Tracing mutations in an antibody against a DUF2018 protein

The target is a DUF2018 family protein from Campylobacterales, possibly a single domain of it: MSELQYLPLLNVEYFKAFNNTENIEIQNAVKISLMMVKGFREILDELNFDEEKLRTLQFNLDDNYEVVEEIFKTMNESEIKKNLDDLLTQMVKLEMEIGDLILEHRHAS

The starting antibody Fv, its VH and VL chains each numbered sequentially: VH: QVQLVQSGAEVKKPGASVKVSCKASGYTSRSDFYSWVRQAPGQGLEWMGWILASGALKNYAQKLQGRVTMTTDTSTSTAYMELRSLRSDDTAVYYCARAKRPYYLEDQLWGRGTLVTVSS VL: DIQMTQSPSSVSASVGDRVTITCRASQGGYAWVAWYQQKPGKAPKLLIYADDTLQSGVPSRFSGSGSGTDFTLTISSLQPEDFATYYCQQNSKGTFTFGGGTKVEIK

Co-folded model of the target and the binder:
Amino acid sequence: MSELQYLPLLNVEYFKAFNNTENIEIQNAVKISLMMVKGFREILDELNFDEEKLRTLQFNLDDNYEVVEEIFKTMNESEIKKNLDDLLTQMVKLEMEIGDLILEHRHAS
Amino acid sequence: QVQLVQSGAEVKKPGASVKVSCKASGYTSRSDFYSWVRQAPGQGLEWMGWILASGALKNYAQKLQGRVTMTTDTSTSTAYMELRSLRSDDTAVYYCARAKRPYYLEDQLWGRGTLVTVSS
Amino acid sequence: DIQMTQSPSSVSASVGDRVTITCRASQGGYAWVAWYQQKPGKAPKLLIYADDTLQSGVPSRFSGSGSGTDFTLTISSLQPEDFATYYCQQNSKGTFTFGGGTKVEIK
């Protein structure tokens, strides 16, 4: 059995950094990211390992990443832009950790 | 079409350092990663590490930990690999490659390589 | 941590032959294996990634297969342009490892 690295995306307090933005696209992207983290937690809590659900989550992370990156590219330098840069990084980290989890489970079989 | 242009050949003495550059022309994503791979004369490929184009994440081959530093400059779309405390067995062609995410090698591109010769 | 043992180290073959190259991981192998072709003086070229997915522009005579610890690259009918050195590459937890290479030579 493998343990995932701790990521800010697994902590609901992380998302508070985005609470004060007036930009609806950023608010929506943050909400979608939070839903993905909740979904990931639910998959991990299941009795049986479900690789198909984890791969679907990886696909959805790729889609959400593209949305956030397009928003990020249009922004001037700001604290919220720095927070979005970190969010982009954390989504890559989560996708890679999901991949590692799948691989480690395959090795245990 | 993205192309990767690497810096020119270098000759170094043991104990010195070398810094190889890899410039991407064309548009790129911050989630693309640069991989560095070297090949000693007559030998196989050796993975050295990768770095995200954003510079935020990197991973080095354990054999090279402590001697290698990889960086990026997002304003110029350039990746750098610096290898310190050079030894004669570091003589190799050093390649950069760029792909869409570390686990999915879709649209991978390779530079032409940079020969680094380490001799006394 | 994972070692990739590639075999054979070389093979002599004729145009039209079926060529099979294998890679074995030292521990329970990772399913995301890539295969590369390299000609003298050139950078490696990706042929197959994610075990069996053909890179765009690569001829269908190349195929990849395998799971667990054992992975295979097959060239179903060798062509003159296929004489080259081939490498497998395995990814485990963002750490990549190449096999030692297989040189495919004219018989």
């Amino acid at each position: 059995m493998s343990e995932l690295q701790y990521l800010p995306l697994l902590n609901v307090e992380y998302f508070k950094a985005f609470n004060n933005t007036e930009n609806i696209e950023i608010q929506n992207a943050v909400k979608i990211s939070l839903m993905m983290v909740k979904g990931f937690r639910e998959i991990l809590d299941e009795l049986n390992f479900d690789e198909e659900k984890l791969r679907t989550l990886q696909f959805n992370l790729d889609d959400n990443y593209e949305v956030v990156e397009e928003i990020f590219k249009t922004m001037n330098e700001s604290e919220i832009k720095k927070n979005l840069d970190d969010l982009l990084t954390q989504m890559v980290k989560l996708e890679m950790e999901i991949g590692d989890l799948i691989l480690e489970h395959r090795h245990a079989s | 079409q993205v192309q990767l242009v690497q810096s020119g050949a270098e000759v170094k003495k043991p104990g010195a350092s070398v810094k190889v550059s890899c410039k991407a022309s064309g548009y790129t994503s911050r989630s693309d990663f640069y991989s560095w791979v070297r090949q000693a004369p007559g030998q196989g490929l050796e993975w050295m590490g990768w770095i995200l184009a954003s510079g935020a994440l990197k991973n080095y081959a354990q054999k090279l930990q402590g001697r290698v530093t990889m960086t990026t400059d997002t304003s110029t779309s350039t990746a750098y690999m610096e290898l310190r405390s050079l030894r004669s067995d570091d003589t190799a062609v050093y390649y950069c490659a760029r792909a869409k995410r570390p686990y999915y090698l879709e649209d991978q591109l390779w530079g032409r390589g940079t020969l680094v010769t380490v001799s006394s | 941590d994972i070692q990739m043992t590639q075999s054979p180290s070389s093979v002599s073959a004729s145009v039209g032959d079926r060529v099979t190259i294998t890679c074995r991981a030292s521990q329970g192998g990772y399913a995301w294996v890539a295969w590369y072709q390299q000609k003298p003086g050139k950078a490696p070229k990706l042929l197959i990634y994610a075990d069996d997915t053909l890179q765009s522009g690569v001829p269908s005579r190349f195929s990849g297969s395998g799971s667990g610890t054992d992975f295979t690259l097959t060239i179903s009918s060798l062509q003159p342009e296929d004489f080259a050195t081939y490498y497998c590459q395995q990814n485990s937890k963002g750490t990549f490892t190449f096999g030692g290479g297989t040189k495919v030579e004219i018989k």

Every structure and binding outcome here is computed, not measured.

1. Does glycine in place of VH Tyr103, with phenylalanine in place of VL Tyr30, weaken or strengthen predicted binding? Result: it weakens it. VH Tyr103 lies against the target's Met96, Gly99 and Asp100 and hydrogen bonds to Asp100 (residues without a VH or VL label are the target's). Glycine keeps none of this. VL Phe30 picks up Glu104 and VH Leu52 meets Val92, but these gains apparently cannot replace the lost ring.

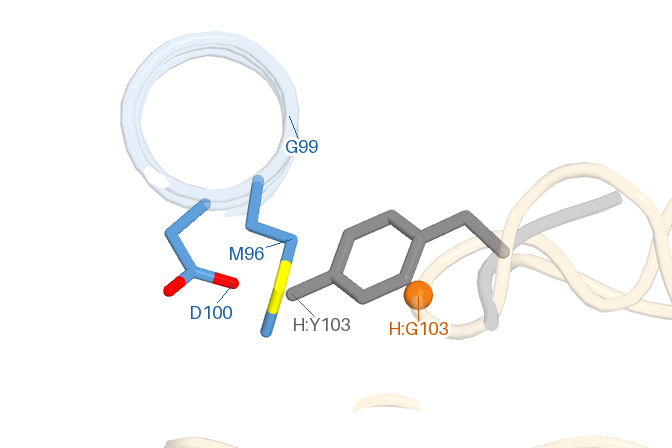
Glycine in place of VH Tyr103, with the old side chain gray, the new residue orange and the target's Met96, Gly99 and Asp100 blue. The close-ups each come from a single predicted structure, whose polar contacts are dashed; only those that persist from model to model count as bonds in the text.

2. Would a design with isoleucine in place of VL Gly29 beat the parent sequence, the best so far? Result: probably not; it is predicted to fall short. The glycine only grazes Leu103 and His107, and the mutant has no reliable pose, so the contacts leave the drop unexplained.

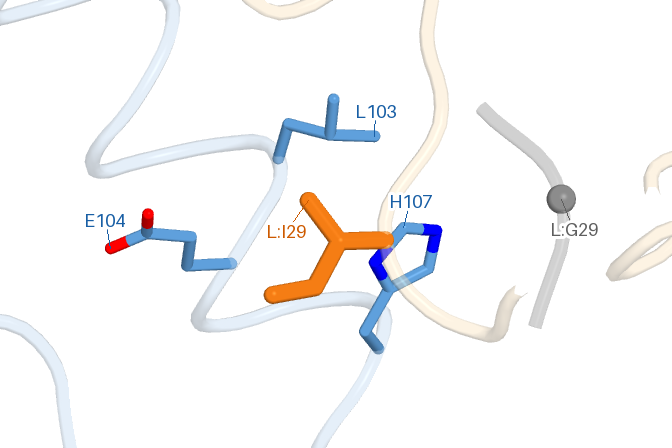
Isoleucine in place of VL Gly29, overlaid on the parent's pose with Leu103, Glu104 and His107.

3. True or false: threonine in place of VH Lys100, with phenylalanine in place of VH Tyr104, strengthens binding. Result: false; predicted binding gets weaker. In the parent, the lysine brushes Glu66 and the tyrosine brushes Arg55 and Gln58. The mutant cannot be placed with confidence, and either the lost charge or the lost hydroxyl could matter.

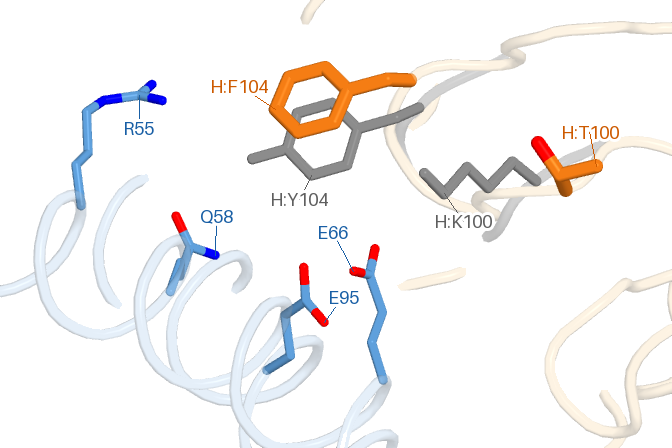
Threonine and phenylalanine in place of VH Lys100 and Tyr104, overlaid on the parent's pose with Arg55, Gln58, Glu66 and Glu95.

4. Does lysine in place of VH Arg30 weaken or strengthen binding? Result: predicted binding weakens sharply. This CDR-H1 arginine forms a salt bridge with Asp85, rests on Phe72 and hydrogen bonds to Glu69 through the backbone. The lysine design has no dependable pose. Charge alone seems insufficient, perhaps because lysine lacks arginine's reach and flat guanidinium group.

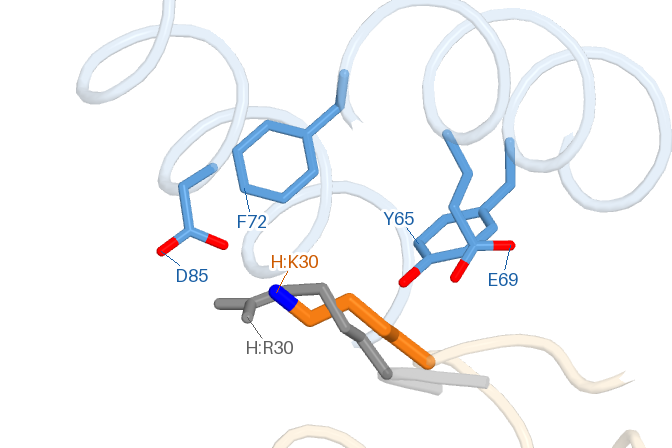
Lysine in place of VH Arg30, with Tyr65, Glu69, Phe72 and Asp85.

5. If built, would a design with asparagine in place of VH Arg30 outdo the parent sequence? Result: probably not; it is predicted to fall far short. Its placement is again uncertain. Short and neutral, asparagine cannot form the salt bridge to Asp85 and probably struggles to reach Phe72.

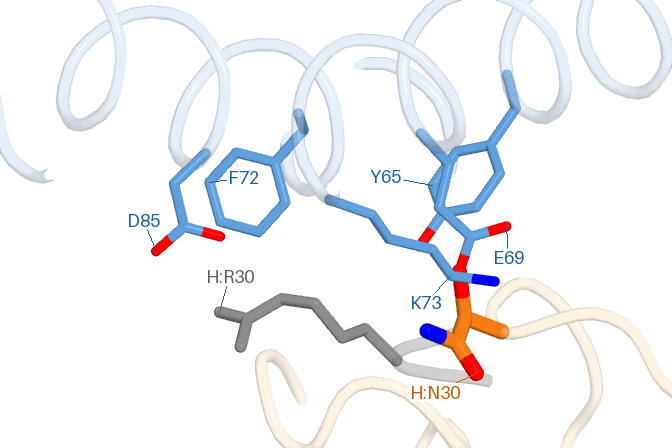
Asparagine in place of VH Arg30, with Glu69, Phe72, Lys73 and Asp85.

6. True or false: lysine in place of both VH Arg30 and VL Tyr30 strengthens binding. Result: false; modelled binding gets weaker. VH Lys30 keeps the backbone bond to Glu69 and leans on Tyr65, but misses Phe72 and Asp85. VL Lys30 only skims His107. VH Leu57 also loses Val92, and VL Lys93 loses its backbone bond to Asp100. Why the drop is milder than in design 4 is unclear.

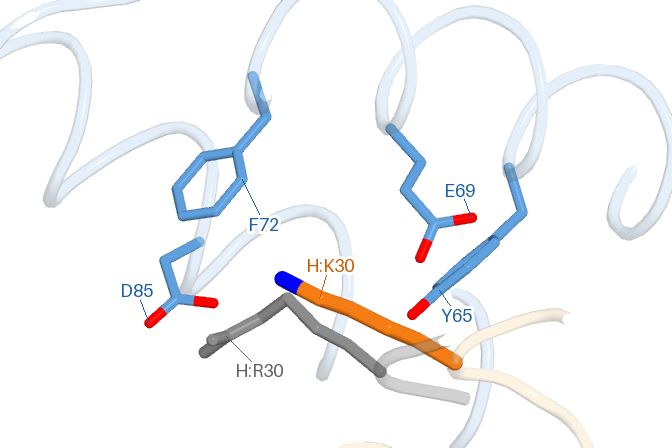
Lysine in place of VH Arg30, with Tyr65, Glu69, Phe72 and Asp85.

7. Does isoleucine in place of VH Arg30, with phenylalanine in place of VH Leu57, weaken or strengthen binding? Result: the prediction is much weaker. No trustworthy pose emerges. Isoleucine cannot pair with Asp85, and a rigid ring may fit poorly where the CDR-H2 leucine nestles against Thr89, Val92 and Lys93. Their separate costs are unknown.

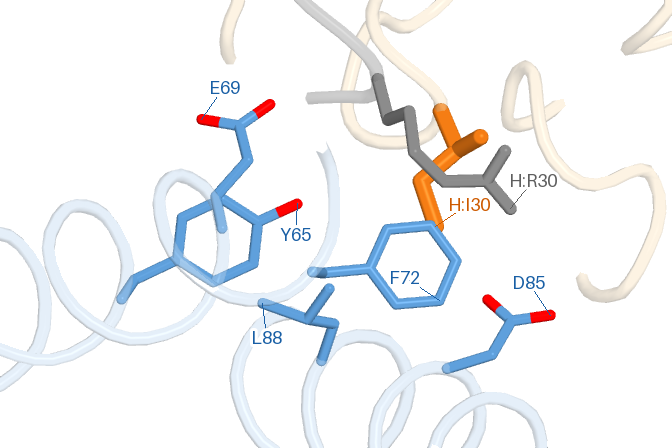
Isoleucine in place of VH Arg30, with Glu69, Phe72, Asp85 and Leu88.

8. Would isoleucine in place of VL Gly29, with lysine in place of VL Thr53, beat the parent sequence? Result: most likely, yes; predicted binding improves. Neither new residue holds a steady contact with the target. Elsewhere, VH Leu52 settles on Val92, VH Tyr104 hydrogen bonds to Arg55, and VL Tyr30 meets His107, suggesting an indirect effect. Since the isoleucine alone fares worse, the lysine appears to help, at least in this pairing. Both mutations join the parent sequence.

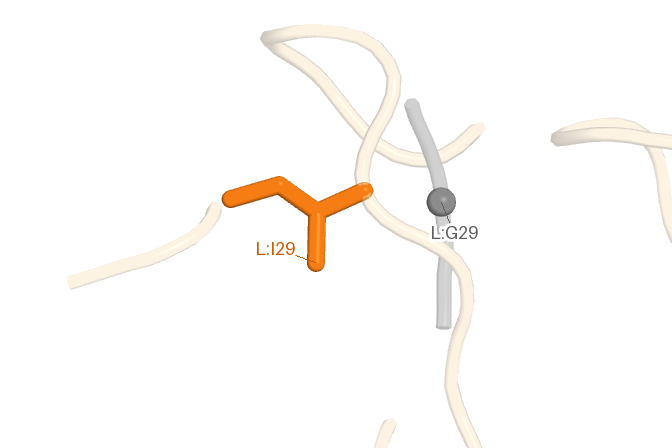
Isoleucine in place of VL Gly29, with the old binder overlaid on the new pose and no target residue close enough to draw.

9. True or false: methionine in place of VH Ser29, with histidine in place of VH Leu57, strengthens binding. Result: false; computed binding gets far weaker. The docking is uncertain. Methionine lacks the hydroxyl with which serine can hydrogen bond to Glu69, while histidine brings a polar ring to the leucine's spot on Thr89, Val92 and Lys93. Either could be responsible.

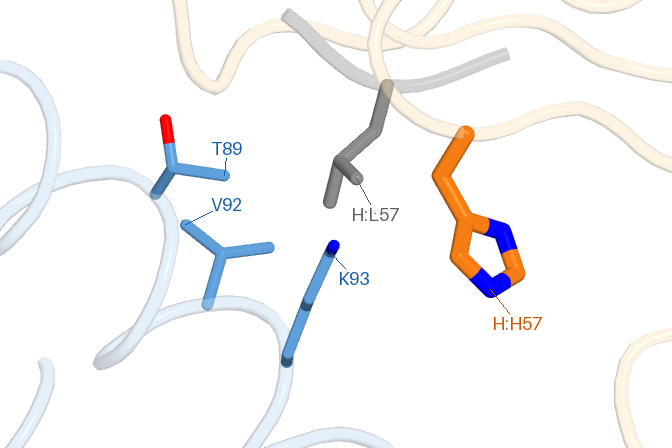
Histidine in place of VH Leu57, with Thr89, Val92 and Lys93.

10. Does tyrosine in place of VH Leu52 weaken or strengthen binding? Result: predicted binding weakens greatly. Tyrosine touches Val92 just as leucine does. Farther away, VL Trp32 loses its hydrogen bond to the Gly99 backbone, while VL Lys93 gains a salt bridge with Glu104. The larger ring may shift the antibody, though these contacts hardly account for so large a loss.

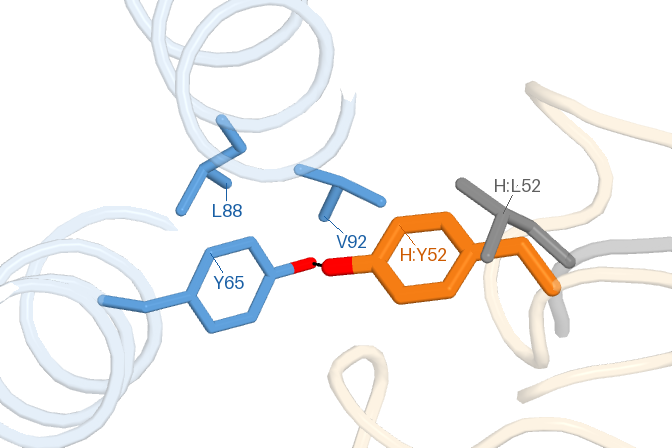
Tyrosine in place of VH Leu52, with Tyr65, Leu88 and Val92.

11. Would a design with serine in place of VH Leu57 bind better than the parent sequence? Result: probably not; it is expected to trail far behind. It finds no convincing pose. This mutation isolates position 57, and suggests that a small polar side chain cannot replace leucine's hydrophobic cover over Thr89, Val92 and Lys93.

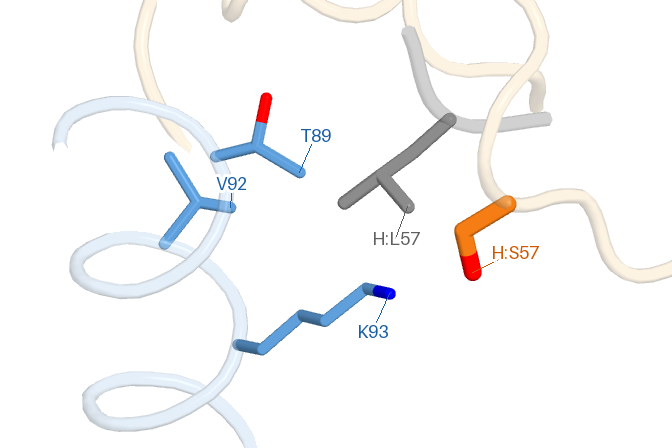
Serine in place of VH Leu57, with Thr89, Val92 and Lys93.

12. True or false: arginine in place of VH Leu52 strengthens binding. Result: false; predicted binding gets much weaker. The leucine sits on nonpolar Val92, while the mutant's position cannot be pinned down. Taken with the tyrosine result, this suggests a site that tolerates larger, more polar side chains poorly.

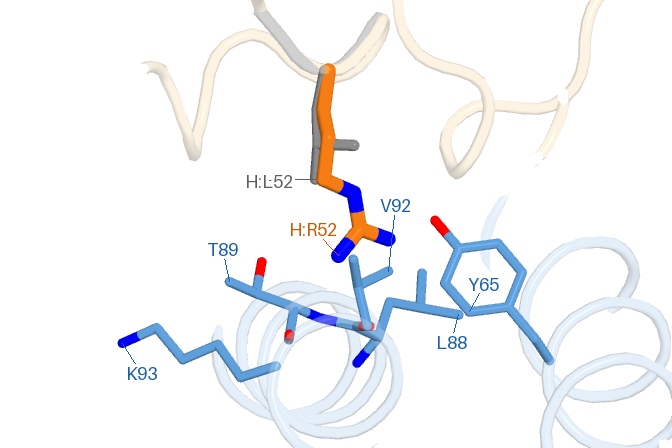
Arginine in place of VH Leu52, overlaid on the parent's pose with Tyr65, Leu88, Val92 and Lys93.

13. Does asparagine in place of VH Lys100, with leucine in place of VL Gly28, weaken or strengthen binding? Result: modelled binding weakens steeply. The lysine has no steady partner in this parent, and asparagine merely grazes Asp62. VL position 28 keeps its backbone bond to His107. VL Trp32 loses its bond to Gly99, as in design 10, but the contacts do not reveal which mutation is responsible.

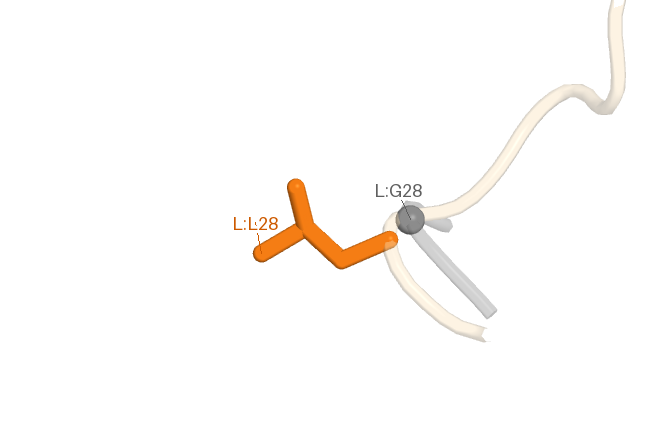
Leucine in place of VL Gly28, with no target residue close enough to draw.

14. If built, would a design with arginine in place of VH Ser31 beat the parent sequence? Result: most likely, yes; predicted binding is stronger. Serine rests on Tyr65 and makes a backbone hydrogen bond to it. Arginine keeps both contacts, lies along Asp62 and adds salt bridges to Asp62 and Glu95. A long, positive side chain seems well suited to this acidic pair, and the mutation is carried forward.

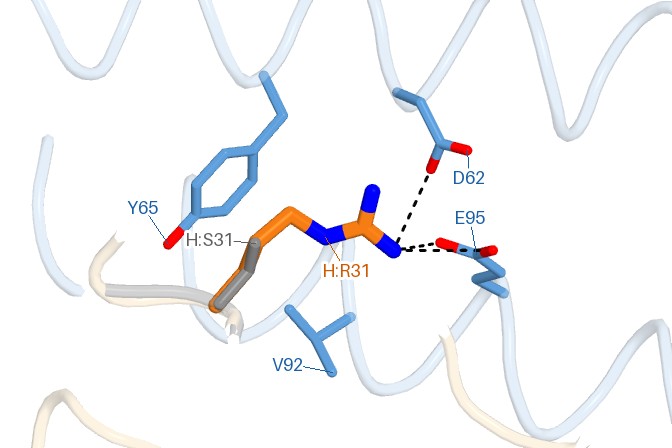
Arginine in place of VH Ser31, with Asp62, Tyr65, Val92 and Glu95.

15. True or false: tryptophan in place of VH Arg30, with histidine in place of VH Leu52, strengthens binding. Result: false; predicted binding falls a long way. There is no credible pose to inspect. Tryptophan forfeits the charge that pairs with Asp85, and histidine puts a polar ring beside Val92. Both positions have resisted single mutations, so both may contribute.

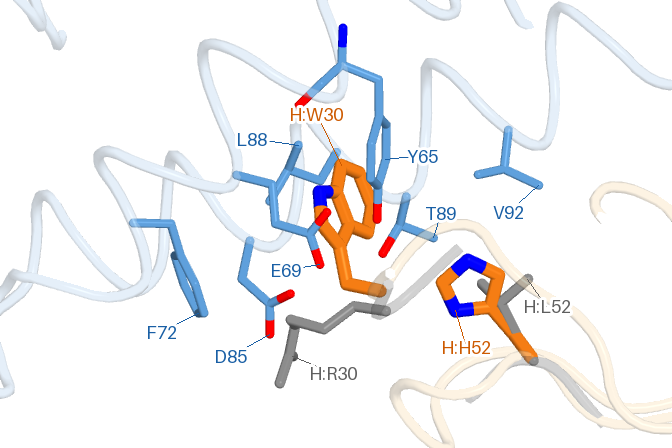
Tryptophan and histidine in place of VH Arg30 and Leu52, overlaid on the parent's pose with Glu69, Phe72, Asp85 and Val92.

16. Does tyrosine in place of VH Phe33 weaken or strengthen binding? Result: it weakens it in the prediction. Phenylalanine presses against Val92 and Met96, whereas tyrosine scarcely reaches them. VH Leu57 also loses Val92, and VL Trp32 loses Arg55. The added hydroxyl probably fits badly against this greasy patch.

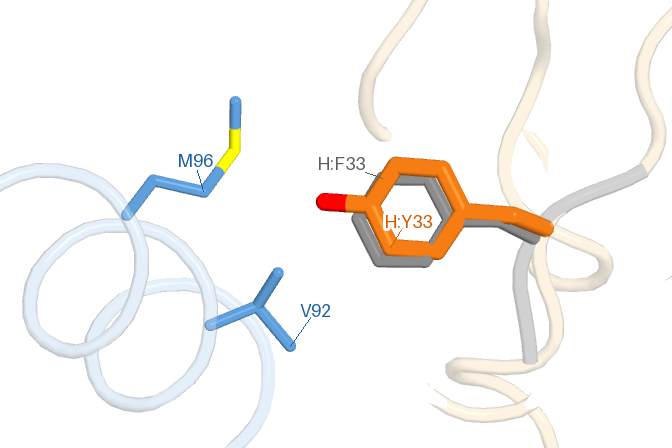
Tyrosine in place of VH Phe33, with Val92 and Met96.

17. Would phenylalanine in place of VH Tyr27, with lysine in place of VH Arg31, outperform the parent sequence? Result: probably not; it is predicted to fall short. Position 27 gives up faint contacts with Glu69, Glu70 and Lys73. Lysine still pairs with Asp62 and touches Tyr65, but loses the Glu95 salt bridge and the backbone bond to Tyr65. VL Lys93 gains a bridge to Glu104. Arginine may span the two acids better, though the paired mutation prevents a clean comparison.

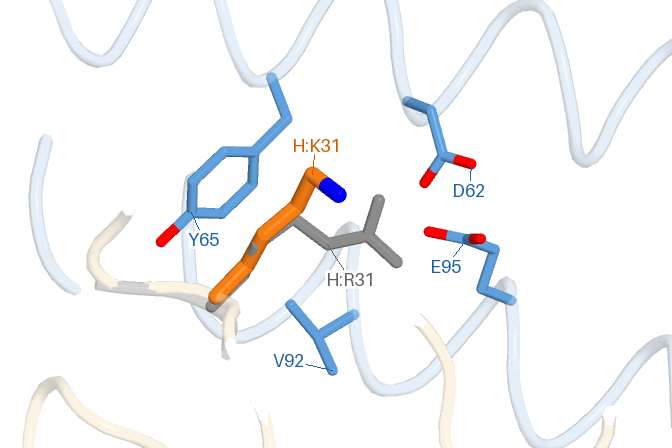
Lysine in place of VH Arg31, with Asp62, Tyr65, Val92 and Glu95.

18. True or false: valine in place of VH Pro102 strengthens binding. Result: false; computed binding gets weaker. Proline fits against Glu95 and Met96, while valine only brushes Met96. VH Phe33 also comes away from Val92 and Met96, although VL Tyr30 gains a hydrogen bond to His107. Proline's rigid ring may hold CDR-H3 in a shape that supports neighboring contacts.

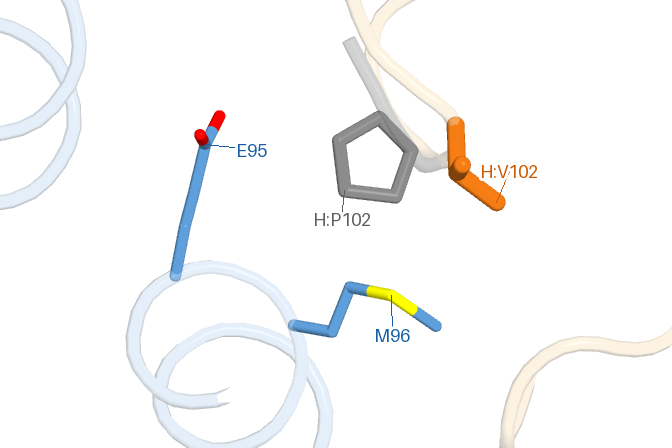
Valine in place of VH Pro102, with Glu95 and Met96.

The best overall is design 14, carrying arginine in place of VH Ser31, isoleucine in place of VL Gly29 and lysine in place of VL Thr53. It is predicted to bind far better than the start, with moderate confidence in the modelled interface.

Its sequence: VH: QVQLVQSGAEVKKPGASVKVSCKASGYTSRRDFYSWVRQAPGQGLEWMGWILASGALKNYAQKLQGRVTMTTDTSTSTAYMELRSLRSDDTAVYYCARAKRPYYLEDQLWGRGTLVTVSS VL: DIQMTQSPSSVSASVGDRVTITCRASQGIYAWVAWYQQKPGKAPKLLIYADDKLQSGVPSRFSGSGSGTDFTLTISSLQPEDFATYYCQQNSKGTFTFGGGTKVEIK

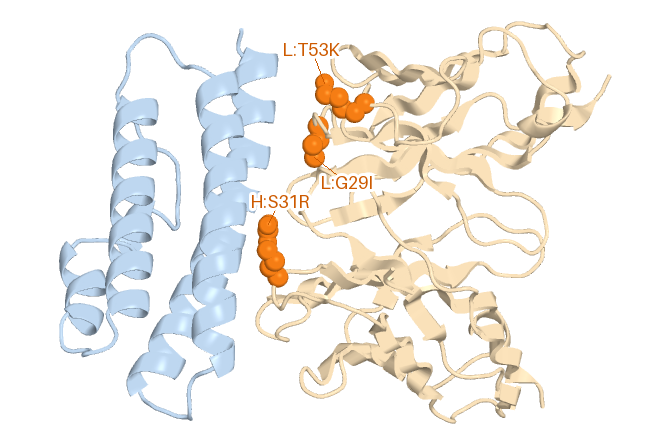
The final complex, with the target pale blue, the antibody pale orange and side chains that differ from the start as orange spheres.

The predictions favor a binder that meets this helical target's acids with arginines: VH Arg30 for Asp85, and VH Arg31 and Arg101 for Asp62 and Glu95. They also favor snug nonpolar cover over Val92 and Met96, supplied by VH Phe33, Trp50, Leu52, Leu57 and Pro102. VH Tyr103 adds a ring and a hydrogen bond at Asp100, while VL Trp32 covers Arg55, Ile102, Leu103 and Arg106 and bonds to the Gly99 backbone.

The predictions argue against replacing VH Arg30, even with lysine, putting polar groups beside Val92, enlarging VH Leu52, shrinking VH Leu57 or giving up VH Pro102. VL Ile29 and Lys53 are best kept together, since their predicted benefit appears as a pair and without direct contact.